Nanobody design against an Enterobacteriaceae DUF1120 domain-containing protein

The site on this DUF1120 domain-containing protein from Enterobacteriaceae poses a problem of mixed chemistry. Its strands and loops place small residues such as alanine, glycine and proline among polar and acidic side chains. A binder has to cover modest nonpolar surfaces while compensating nearby polar groups for the water they lose.

Target sequence: HHNSALNPTGKSNKLVQLGRKNSTLNITCTAPTLIAVTSKDNRQSTIVALNDTSYIEKAYDTLVDMKGTKNAFGLGSAPNGQKIGAASFGIDRSNGGIHAADDTGEIPVDLIQTDHWSAATPTWKASSNGAFCSLTSCSAIERGYSVAKTGELTPVAITAVTFPLLIDAAVNDNTILGSDETIKLDGNVTISVQYL

Starting nanobody: EVQLVESGGGLVQAGGSLRLSCAASGRTSSITSMGWFRQAPGKERTFVARILLSDGRTYYADSVKGRFTISRDNAKNTVYLQMNSLKPEDTAIYYCAAYEFNPAYGFEPYWGQGTQVTVSS

Predicted starting complex, target first:
């Protein structure tokens, strides 16, 4: 009851939404290769607090407001030392934008993930929302993404794959970040292509 | 260059149907899939449907599953989008997309100019 009285509905969101950005990750190989993609946030300490009154709206392909930091990427600090904001970053699994090819041409695939990247034998499953991280923080490499032939859960060897990417960012307003007309976002994410 | 020409858009009452066509011409031998995206005013272009030309495998956005069907004419590099049970929220410019596969560069999309679909309530 205290939270509902102190934190009204999502209409009181204190973070300024920068909107969704789309991009693509294109990978080509000279021969059919088993690959996975991992990510690491190099700005995790700059993630603003996320909660019922400060959140990223409509994150990932599930379009659910992101009110916790486990899935968040940092955007750096303003000159006055305040944390700029937070972003969600992941793969859009909900459309036909994932393309993969082997030596016969384009093949039908599903997006698969493991949440046990460092295990001796990672377990692969269908992806639920495409988020690059979800378990403890985006500064840990716990999740990897690959593709499988449609209906399978084992990585398939590819000569090309395209991953559509979604980035949703939210920032503190100017009263918190200062009156700087040129506050620059300073996110830093490492995307690694891993051979399997 | 690949050229894509959409047709079949128009004004229709809610609950009605339309059939969109997209013909690909020019350098089409490397096209591996074709599909449809749509863009409502003030919004980003969003995926609707795609078909793989090699085996006919189809993909649909959740918002259109069961109502829209993508199909192709193998002889003509033409794809169709049969849109049934249309709703006002389906109102958008519908764009045809074709994806070229190049082993050196991967997948590259080509876009048509779009066809307007308006669904009145």
């Amino acid at each position: 009851h205290h939270n509902s009285a102190l934190n009204p509905t999502g209409k009181s969101n204190k973070l300024v939404q920068l909107g969704r950005k789309n991009s693509t990750l294109n990978i080509t190989c000279t021969a059919p290769t088993l690959i996975a993609v991992t990510s690491k946030d190099n700005r995790q300490s700059t993630i603003v607090a996320l909660n019922d009154t400060s959140y990223i709206e409509k994150a990932y392909d599930t379009l659910v407001d992101m009110k916790g930091t486990k899935n968040a990427f940092g955007l750096g600090s303003a000159p006055n030392g305040q944390k700029i904001g937070a972003a969600s970053f992941g793969i859009d699994r909900s459309n036909g934008g994932i393309h993969a090819a082997d030596d016969t041409g384009e093949i039908p695939v599903d997006l698969i993930q493991t949440d046990h990247w460092s295990a001796a034998t990672p377990t692969w499953k269908a992806s639920s929302n495409g988020a690059f991280c979800s378990l403890t923080s985006c500064s840990a490499i716990e999740r990897g993404y690959s593709v499988a032939k449609t209906g399978e859960l084992t990585p398939v060897a590819i000569t090309a794959v395209t991953f559509p990417l979604l980035i949703d960012a939210a920032v503190n307003d100017n009263t918190i970040l200062g009156s700087d007309e040129t506050i620059k976002l300073d996110g830093n994410v490492t995307i690694s292509v891993q051979y399997l | 260059e690949v050229q894509l020409v959409e047709s079949g858009g128009g004004l229709v009452q809610a609950g009605g149907s339309l059939r969109l066509s997209c013909a690909a011409s020019g350098r089409t031998s490397s096209i591996t899939s074709m599909g449809w995206f749509r863009q409502a005013p003030g919004k980003e272009r969003t995926f609707v449907a795609r078909i793989l030309l090699s085996d006919g495998r189809t993909y649909y956005a959740d918002s259109v599953k069961g109502r829209f069907t993508i199909s192709r004419d193998n002889a003509k590099n033409t794809v169709y989008l049969q849109m049934n049970s249309l709703k006002p929220e389906d109102t958008a410019i519908y764009y045809c997309a074709a994806y070229e596969f190049n082993p050196a560069y991967g997948f590259e999309p080509y876009w048509g100019q779009g066809t307007q679909v308006t669904v009145s309530s």

All structures and binding effects here were predicted by computation, and none was measured. Residues are numbered sequentially along each chain, without an antibody numbering scheme.

In the starting model, the nanobody's three binding loops (CDR1, CDR2 and CDR3) gathered around target His99 and Glu106, while its framework lay against target Asn95 and Gly96. Each round edited the parent, meaning the best nanobody so far, and was judged against it.

Round 1. Tyr99→Gly gave a much lower predicted affinity. In the parent, this CDR3 tyrosine rested against target His99; with glycine, the nanobody could not be placed reliably on the target. Glycine removes the ring and loosens the backbone, so lost packing and a more mobile loop may both have contributed.

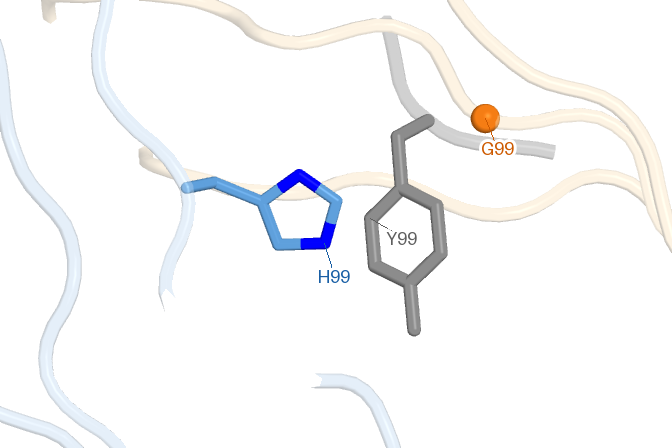
Tyr99→Gly beside target His99, with the old side chain in gray, the new residue in orange and the target's residues in blue. In every panel, a dashed line is a polar contact in that particular model; the discussion ignores those that don't recur across predictions.

Round 2. Tyr105→Asn + Gly106→Ser made a far poorer predicted binder. Both CDR3 residues had only grazed target Thr28, with the glycine also brushing target Ala160, yet the variant had no dependable binding pose. Such light contacts do not explain the loss. A change in loop shape is possible, but neither edit was tested alone.

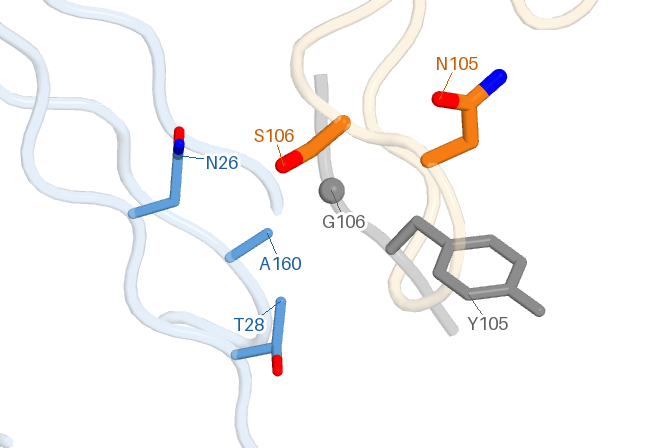
Tyr105→Asn + Gly106→Ser near target Asn26, Thr28 and Ala160.

Round 3. With Leu52→Asn, predicted affinity was much lower. The CDR2 leucine had lain against target Glu106 and Pro108, and the variant's position was uncertain. A proline ring and the carbon stem of a glutamate offer nonpolar surface, which the polar amide of asparagine probably covered less well.

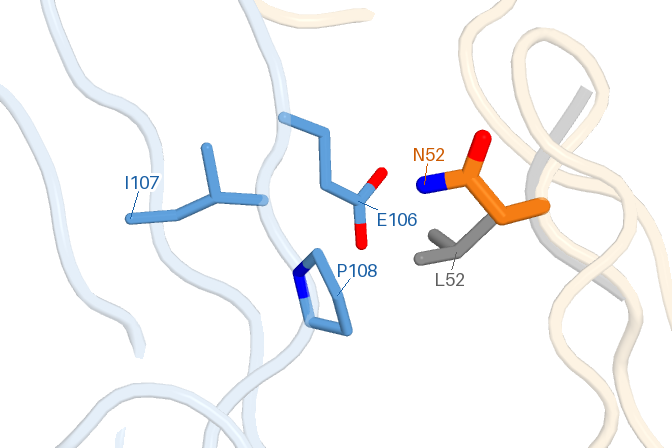
Leu52→Asn laid onto the parent's pose, with target Glu106, Ile107 and Pro108.

Round 4. Arg50→Gln left the nanobody a much poorer predicted binder. This CDR2 arginine had hydrogen-bonded to the backbone of target Gly96 and Ile98, both bonded to and pressed against target His99, and formed a salt bridge with target Glu106. No convincing complex emerged with glutamine, which is shorter and neutral and presumably could not span that network.

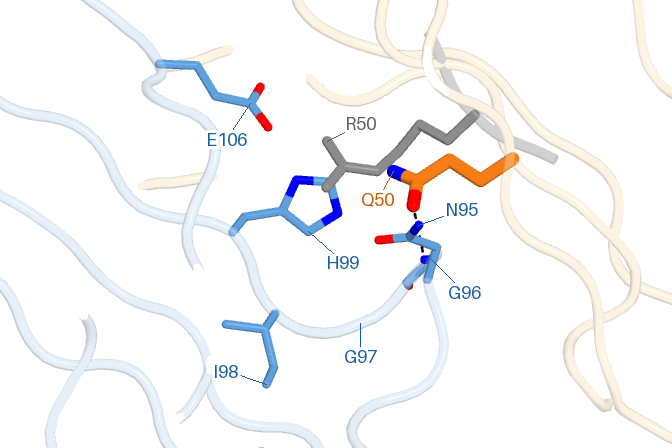
Arg50→Gln among target Asn95, Gly96, Ile98, His99 and Glu106.

Round 5. Ser33→Tyr lowered predicted affinity sharply. The CDR1 serine had made only glancing contact with target His99 and Glu106, and the variant found no trustworthy pose. A lightly touching residue need not have room to grow, and the ring may have crowded the neighbouring contacts.

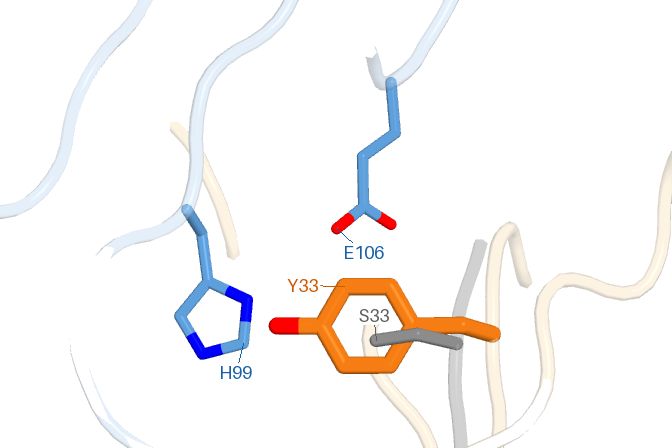
Ser33→Tyr beside target His99 and Glu106.

Round 6. Thr32→Leu + Ser54→Met produced a far poorer predicted binder. Binder Thr32 had sat against target Glu106 and hydrogen-bonded to it, while binder Ser54 only skimmed the same residue. The variant could not be positioned with confidence. Replacing two hydroxyls with larger nonpolar groups probably suited the carboxylate badly, although the edits' separate effects are unknown.

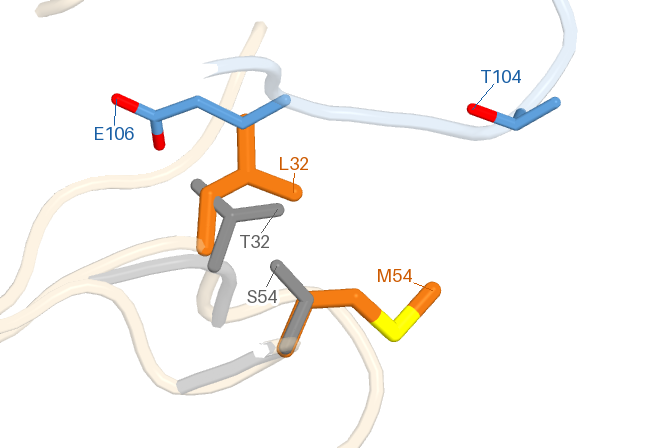
Thr32→Leu + Ser54→Met overlaid on the parent's pose, with target Thr104 and Glu106.

Round 7. After Ser33→Tyr + Ser54→Asn, predicted affinity was much lower. Both serines had been at the edge of contact with target Glu106, the first also with target His99, and the variant had no reliable placement. The tyrosine alone had caused a large loss in round 5, so little could be learned about the asparagine.

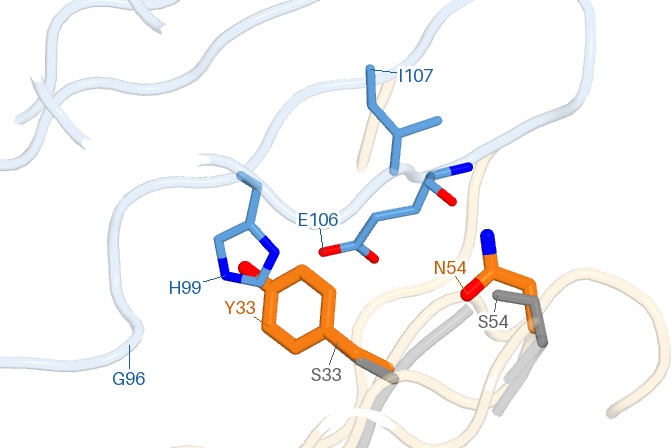
Ser33→Tyr + Ser54→Asn laid onto the parent's pose, with target Gly96, His99, Glu106 and Ile107.

Round 8. Asp55→Ser gave a higher predicted affinity, and the variant became the parent. The CDR2 aspartate had just brushed target Pro108, and the serine made no lasting contact with the target, so direct contacts do not explain the gain. Removing a negative charge may have eased repulsion from a site containing target Glu106 and Asp110.

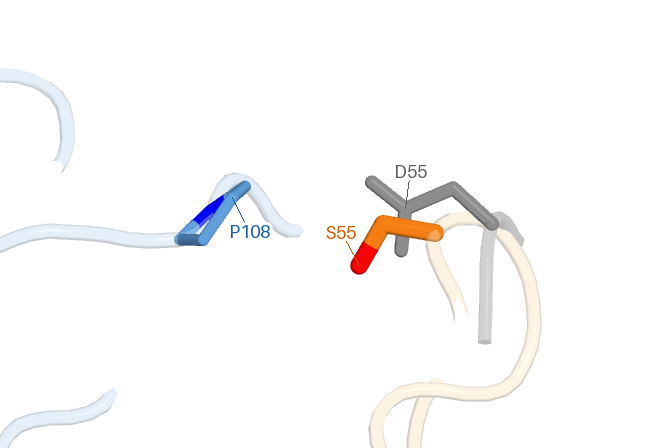
Asp55→Ser near target Pro108.

Round 9. Ser33→Arg, made on the parent carrying Ser55, yielded a much poorer predicted binder. The serine's faint contacts with target His99 and Glu106 gave way to an uncertain pose. Arginine can pair with glutamate, but here its bulk probably outweighed any attraction, particularly with binder Arg50 already close by.

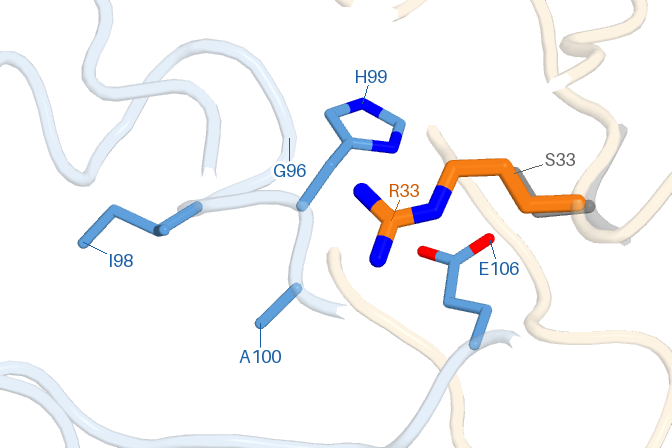
Ser33→Arg overlaid on the parent's pose, with target Gly96, Ile98, His99, Ala100 and Glu106.

Round 10. For Ser33→Arg + Tyr59→Ile, predicted affinity was far lower. Binder Tyr59, in CDR2, had lightly touched target Gly96, Pro108 and Val109, as binder Ser33 had target His99 and Glu106. No dependable complex was found. Because the arginine was damaging by itself, the result did not show whether isoleucine was tolerated.

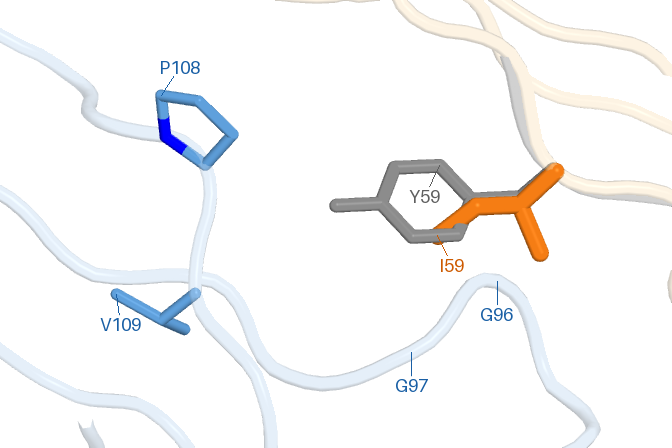
Tyr59→Ile laid onto the parent's pose, with target Gly96, Gly97, Pro108 and Val109.

Round 11. Ser33→Asn resulted in a much poorer predicted binder. Where serine had fitted beside target His99 and Glu106, asparagine left the binding pose unresolved. Even a modestly larger side chain able to form hydrogen bonds was disfavored, which suggested a strict limit on size or geometry.

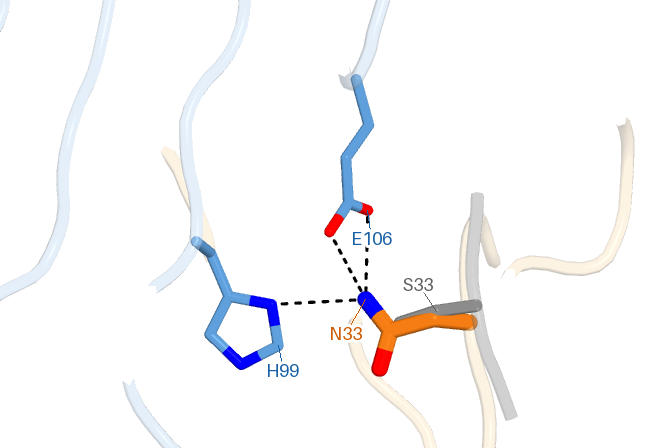
Ser33→Asn next to target His99 and Glu106.

Round 12. Gly106→His + Phe107→Ser brought predicted affinity far lower. Binder Phe107, in CDR3, had nestled against target His99, Ala100, Ala101, Glu106 and Ala160, whereas the glycine only grazed target Thr28 and Ala160. The variant lacked a convincing pose. Losing the ring's broad packing is a likely cause, though the histidine could also have disturbed the loop.

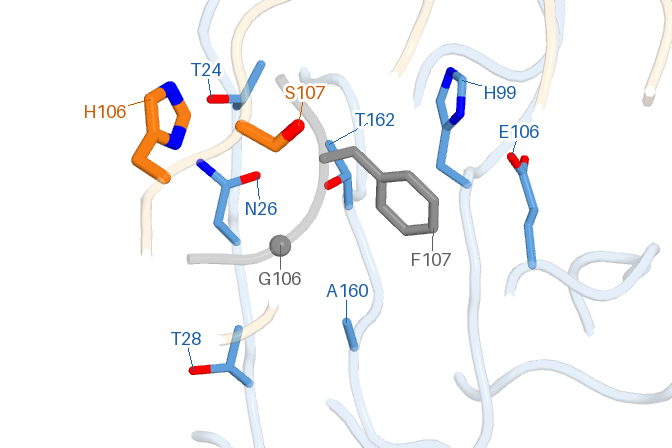
Gly106→His + Phe107→Ser overlaid on the parent's pose, with target Thr28, His99, Glu106 and Ala160.

Round 13. Phe101→Leu made a better predicted binder and was carried forward alongside Ser55. The CDR3 phenylalanine had contacted target Ala101 and Ala160. Leucine kept the first contact and exchanged the second for target Gly105. A smaller, branched side chain may have fitted these small residues more closely while preserving nonpolar packing.

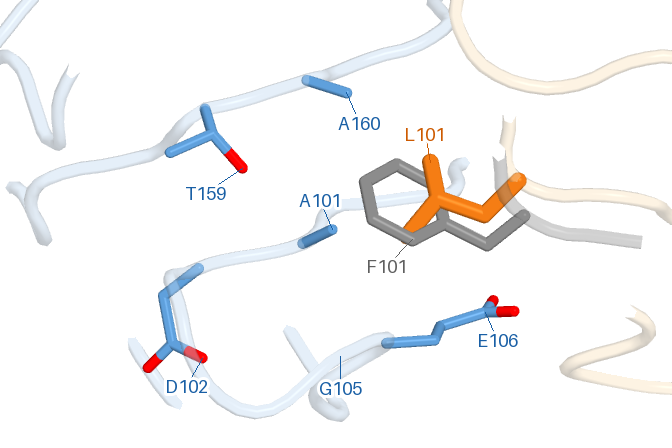
Phe101→Leu among target Ala101, Gly105, Glu106 and Ala160.

Round 14. With Thr32→Phe + Phe107→His, predicted affinity was much lower. The first edit removed the hydroxyl that bonded to target Glu106, and the second put a smaller, more polar ring where phenylalanine had covered target His99 and the nearby alanines. The complex could not be modelled reliably, and either edit or both could have been responsible.

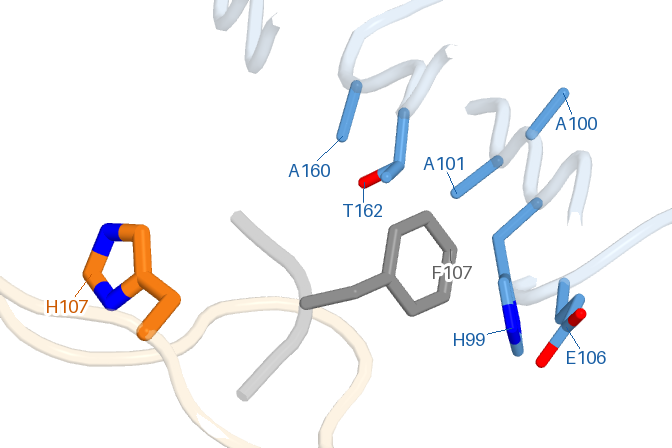
Phe107→His laid onto the parent's pose, with target His99, Ala100, Ala101, Glu106 and Ala160.

Round 15. Ser33→Gly gave a far poorer predicted binder. In the current parent, the serine formed a hydrogen bond to target Glu106, which glycine scarcely reached. Crowding could not account for this loss. Taken with the tyrosine, arginine and asparagine variants, it suggested that the position needed a hydrogen-bonding group on a very small side chain.

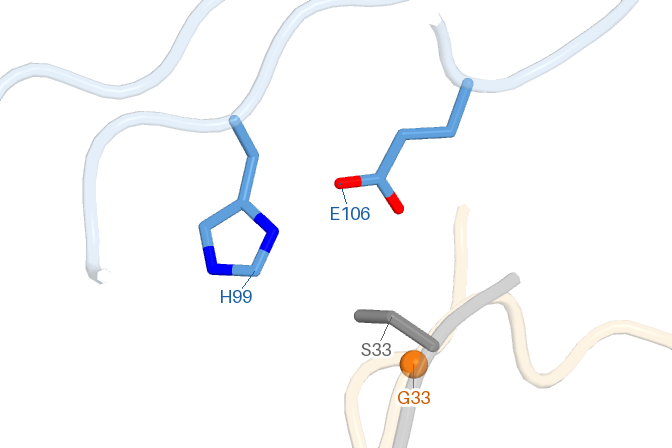
Ser33→Gly beside target His99 and Glu106.

Round 16. Tyr99→Ile + Gly106→Ser led to a much lower predicted affinity. The parent had held its tyrosine against target His99 and its glycine near target Thr28 and Ala160; the variant had no secure placement. As in round 1, the flat ring may have been missed. However, Gly106→Ser also featured in the loss in round 2 and could have contributed.

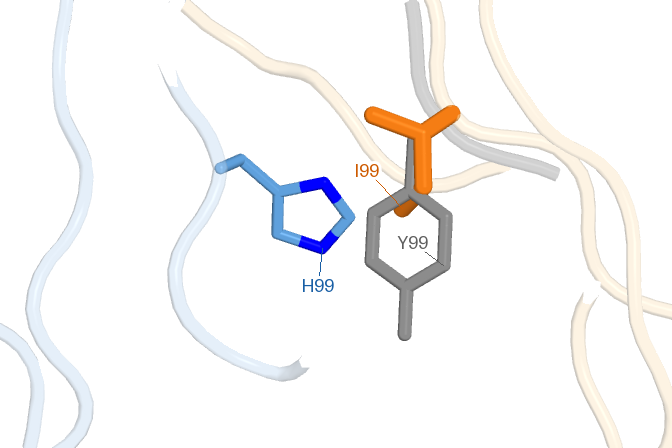
Tyr99→Ile next to target His99.

Round 17. Tyr59→Arg + Glu108→Lys produced a better predicted binder, and both edits were kept. In this parent, the tyrosine lay against target Gly96. Arginine instead formed a salt bridge with target Asp110 and hydrogen bonds to target Thr150 and the backbone of target Val109. Binder position 108, in CDR3, made no persistent contact as either residue. The arginine's new bonds offer a plausible explanation, but both edits made the nanobody more positive, and neither was isolated.

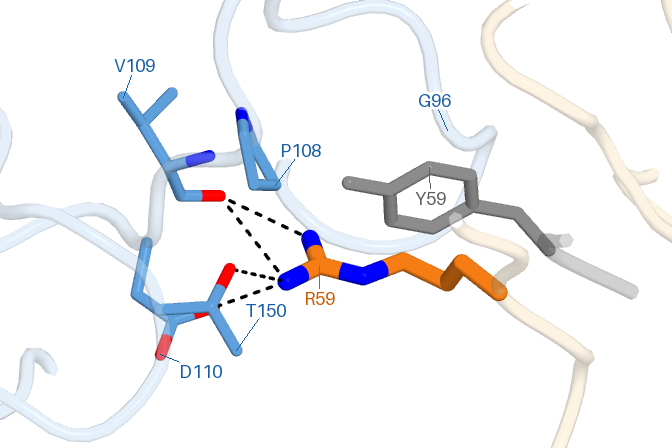
Tyr59→Arg with target Gly96, Pro108, Val109, Asp110 and Thr150.

The best design overall carried Asp55→Ser + Tyr59→Arg + Phe101→Leu + Glu108→Lys. Its predicted affinity was far higher than that of the starting nanobody, and its interface was modelled with confidence.

Final nanobody: EVQLVESGGGLVQAGGSLRLSCAASGRTSSITSMGWFRQAPGKERTFVARILLSSGRTRYADSVKGRFTISRDNAKNTVYLQMNSLKPEDTAIYYCAAYELNPAYGFKPYWGQGTQVTVSS

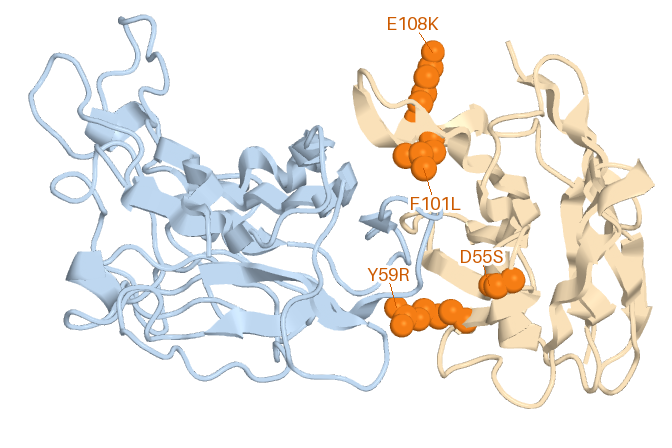
The whole final complex, with the target in pale blue, the binder in pale orange and the side chains that differ from the start as orange spheres.

The predictions favored a binder that surrounded target His99 and Glu106 with well-placed polar groups. Binder Thr32 and Ser33 supplied compact hydroxyl side chains for the glutamate. Binder Arg50 supplied a long hydrogen-bond donor for the histidine and the nearby backbone, although its initial salt bridge was absent from the final model.

Around this polar centre, the favored side chains were aromatic or aliphatic. Binder Tyr99 and Phe107 met target His99, with the phenylalanine also covering the adjacent alanines. Binder Leu52 lay along target Glu106, Ile107 and Pro108, and leucine was preferred to phenylalanine at binder position 101. In the nanobody framework, Phe37 and Phe47 rested on target Asn95, though neither was varied. At the rim, the predictions favored less negative charge, with binder Arg59 reaching target Asp110, a choice tested only together with binder Lys108.

The clearest changes to avoid in the binder were enlarging Ser33 or removing its side chain, replacing Arg50 with a shorter neutral residue, making Leu52 polar and stripping the ring from Tyr99. Paired edits also argued, less directly, against bulky nonpolar groups at position 32, polar replacements for Phe107 and changes around Gly106.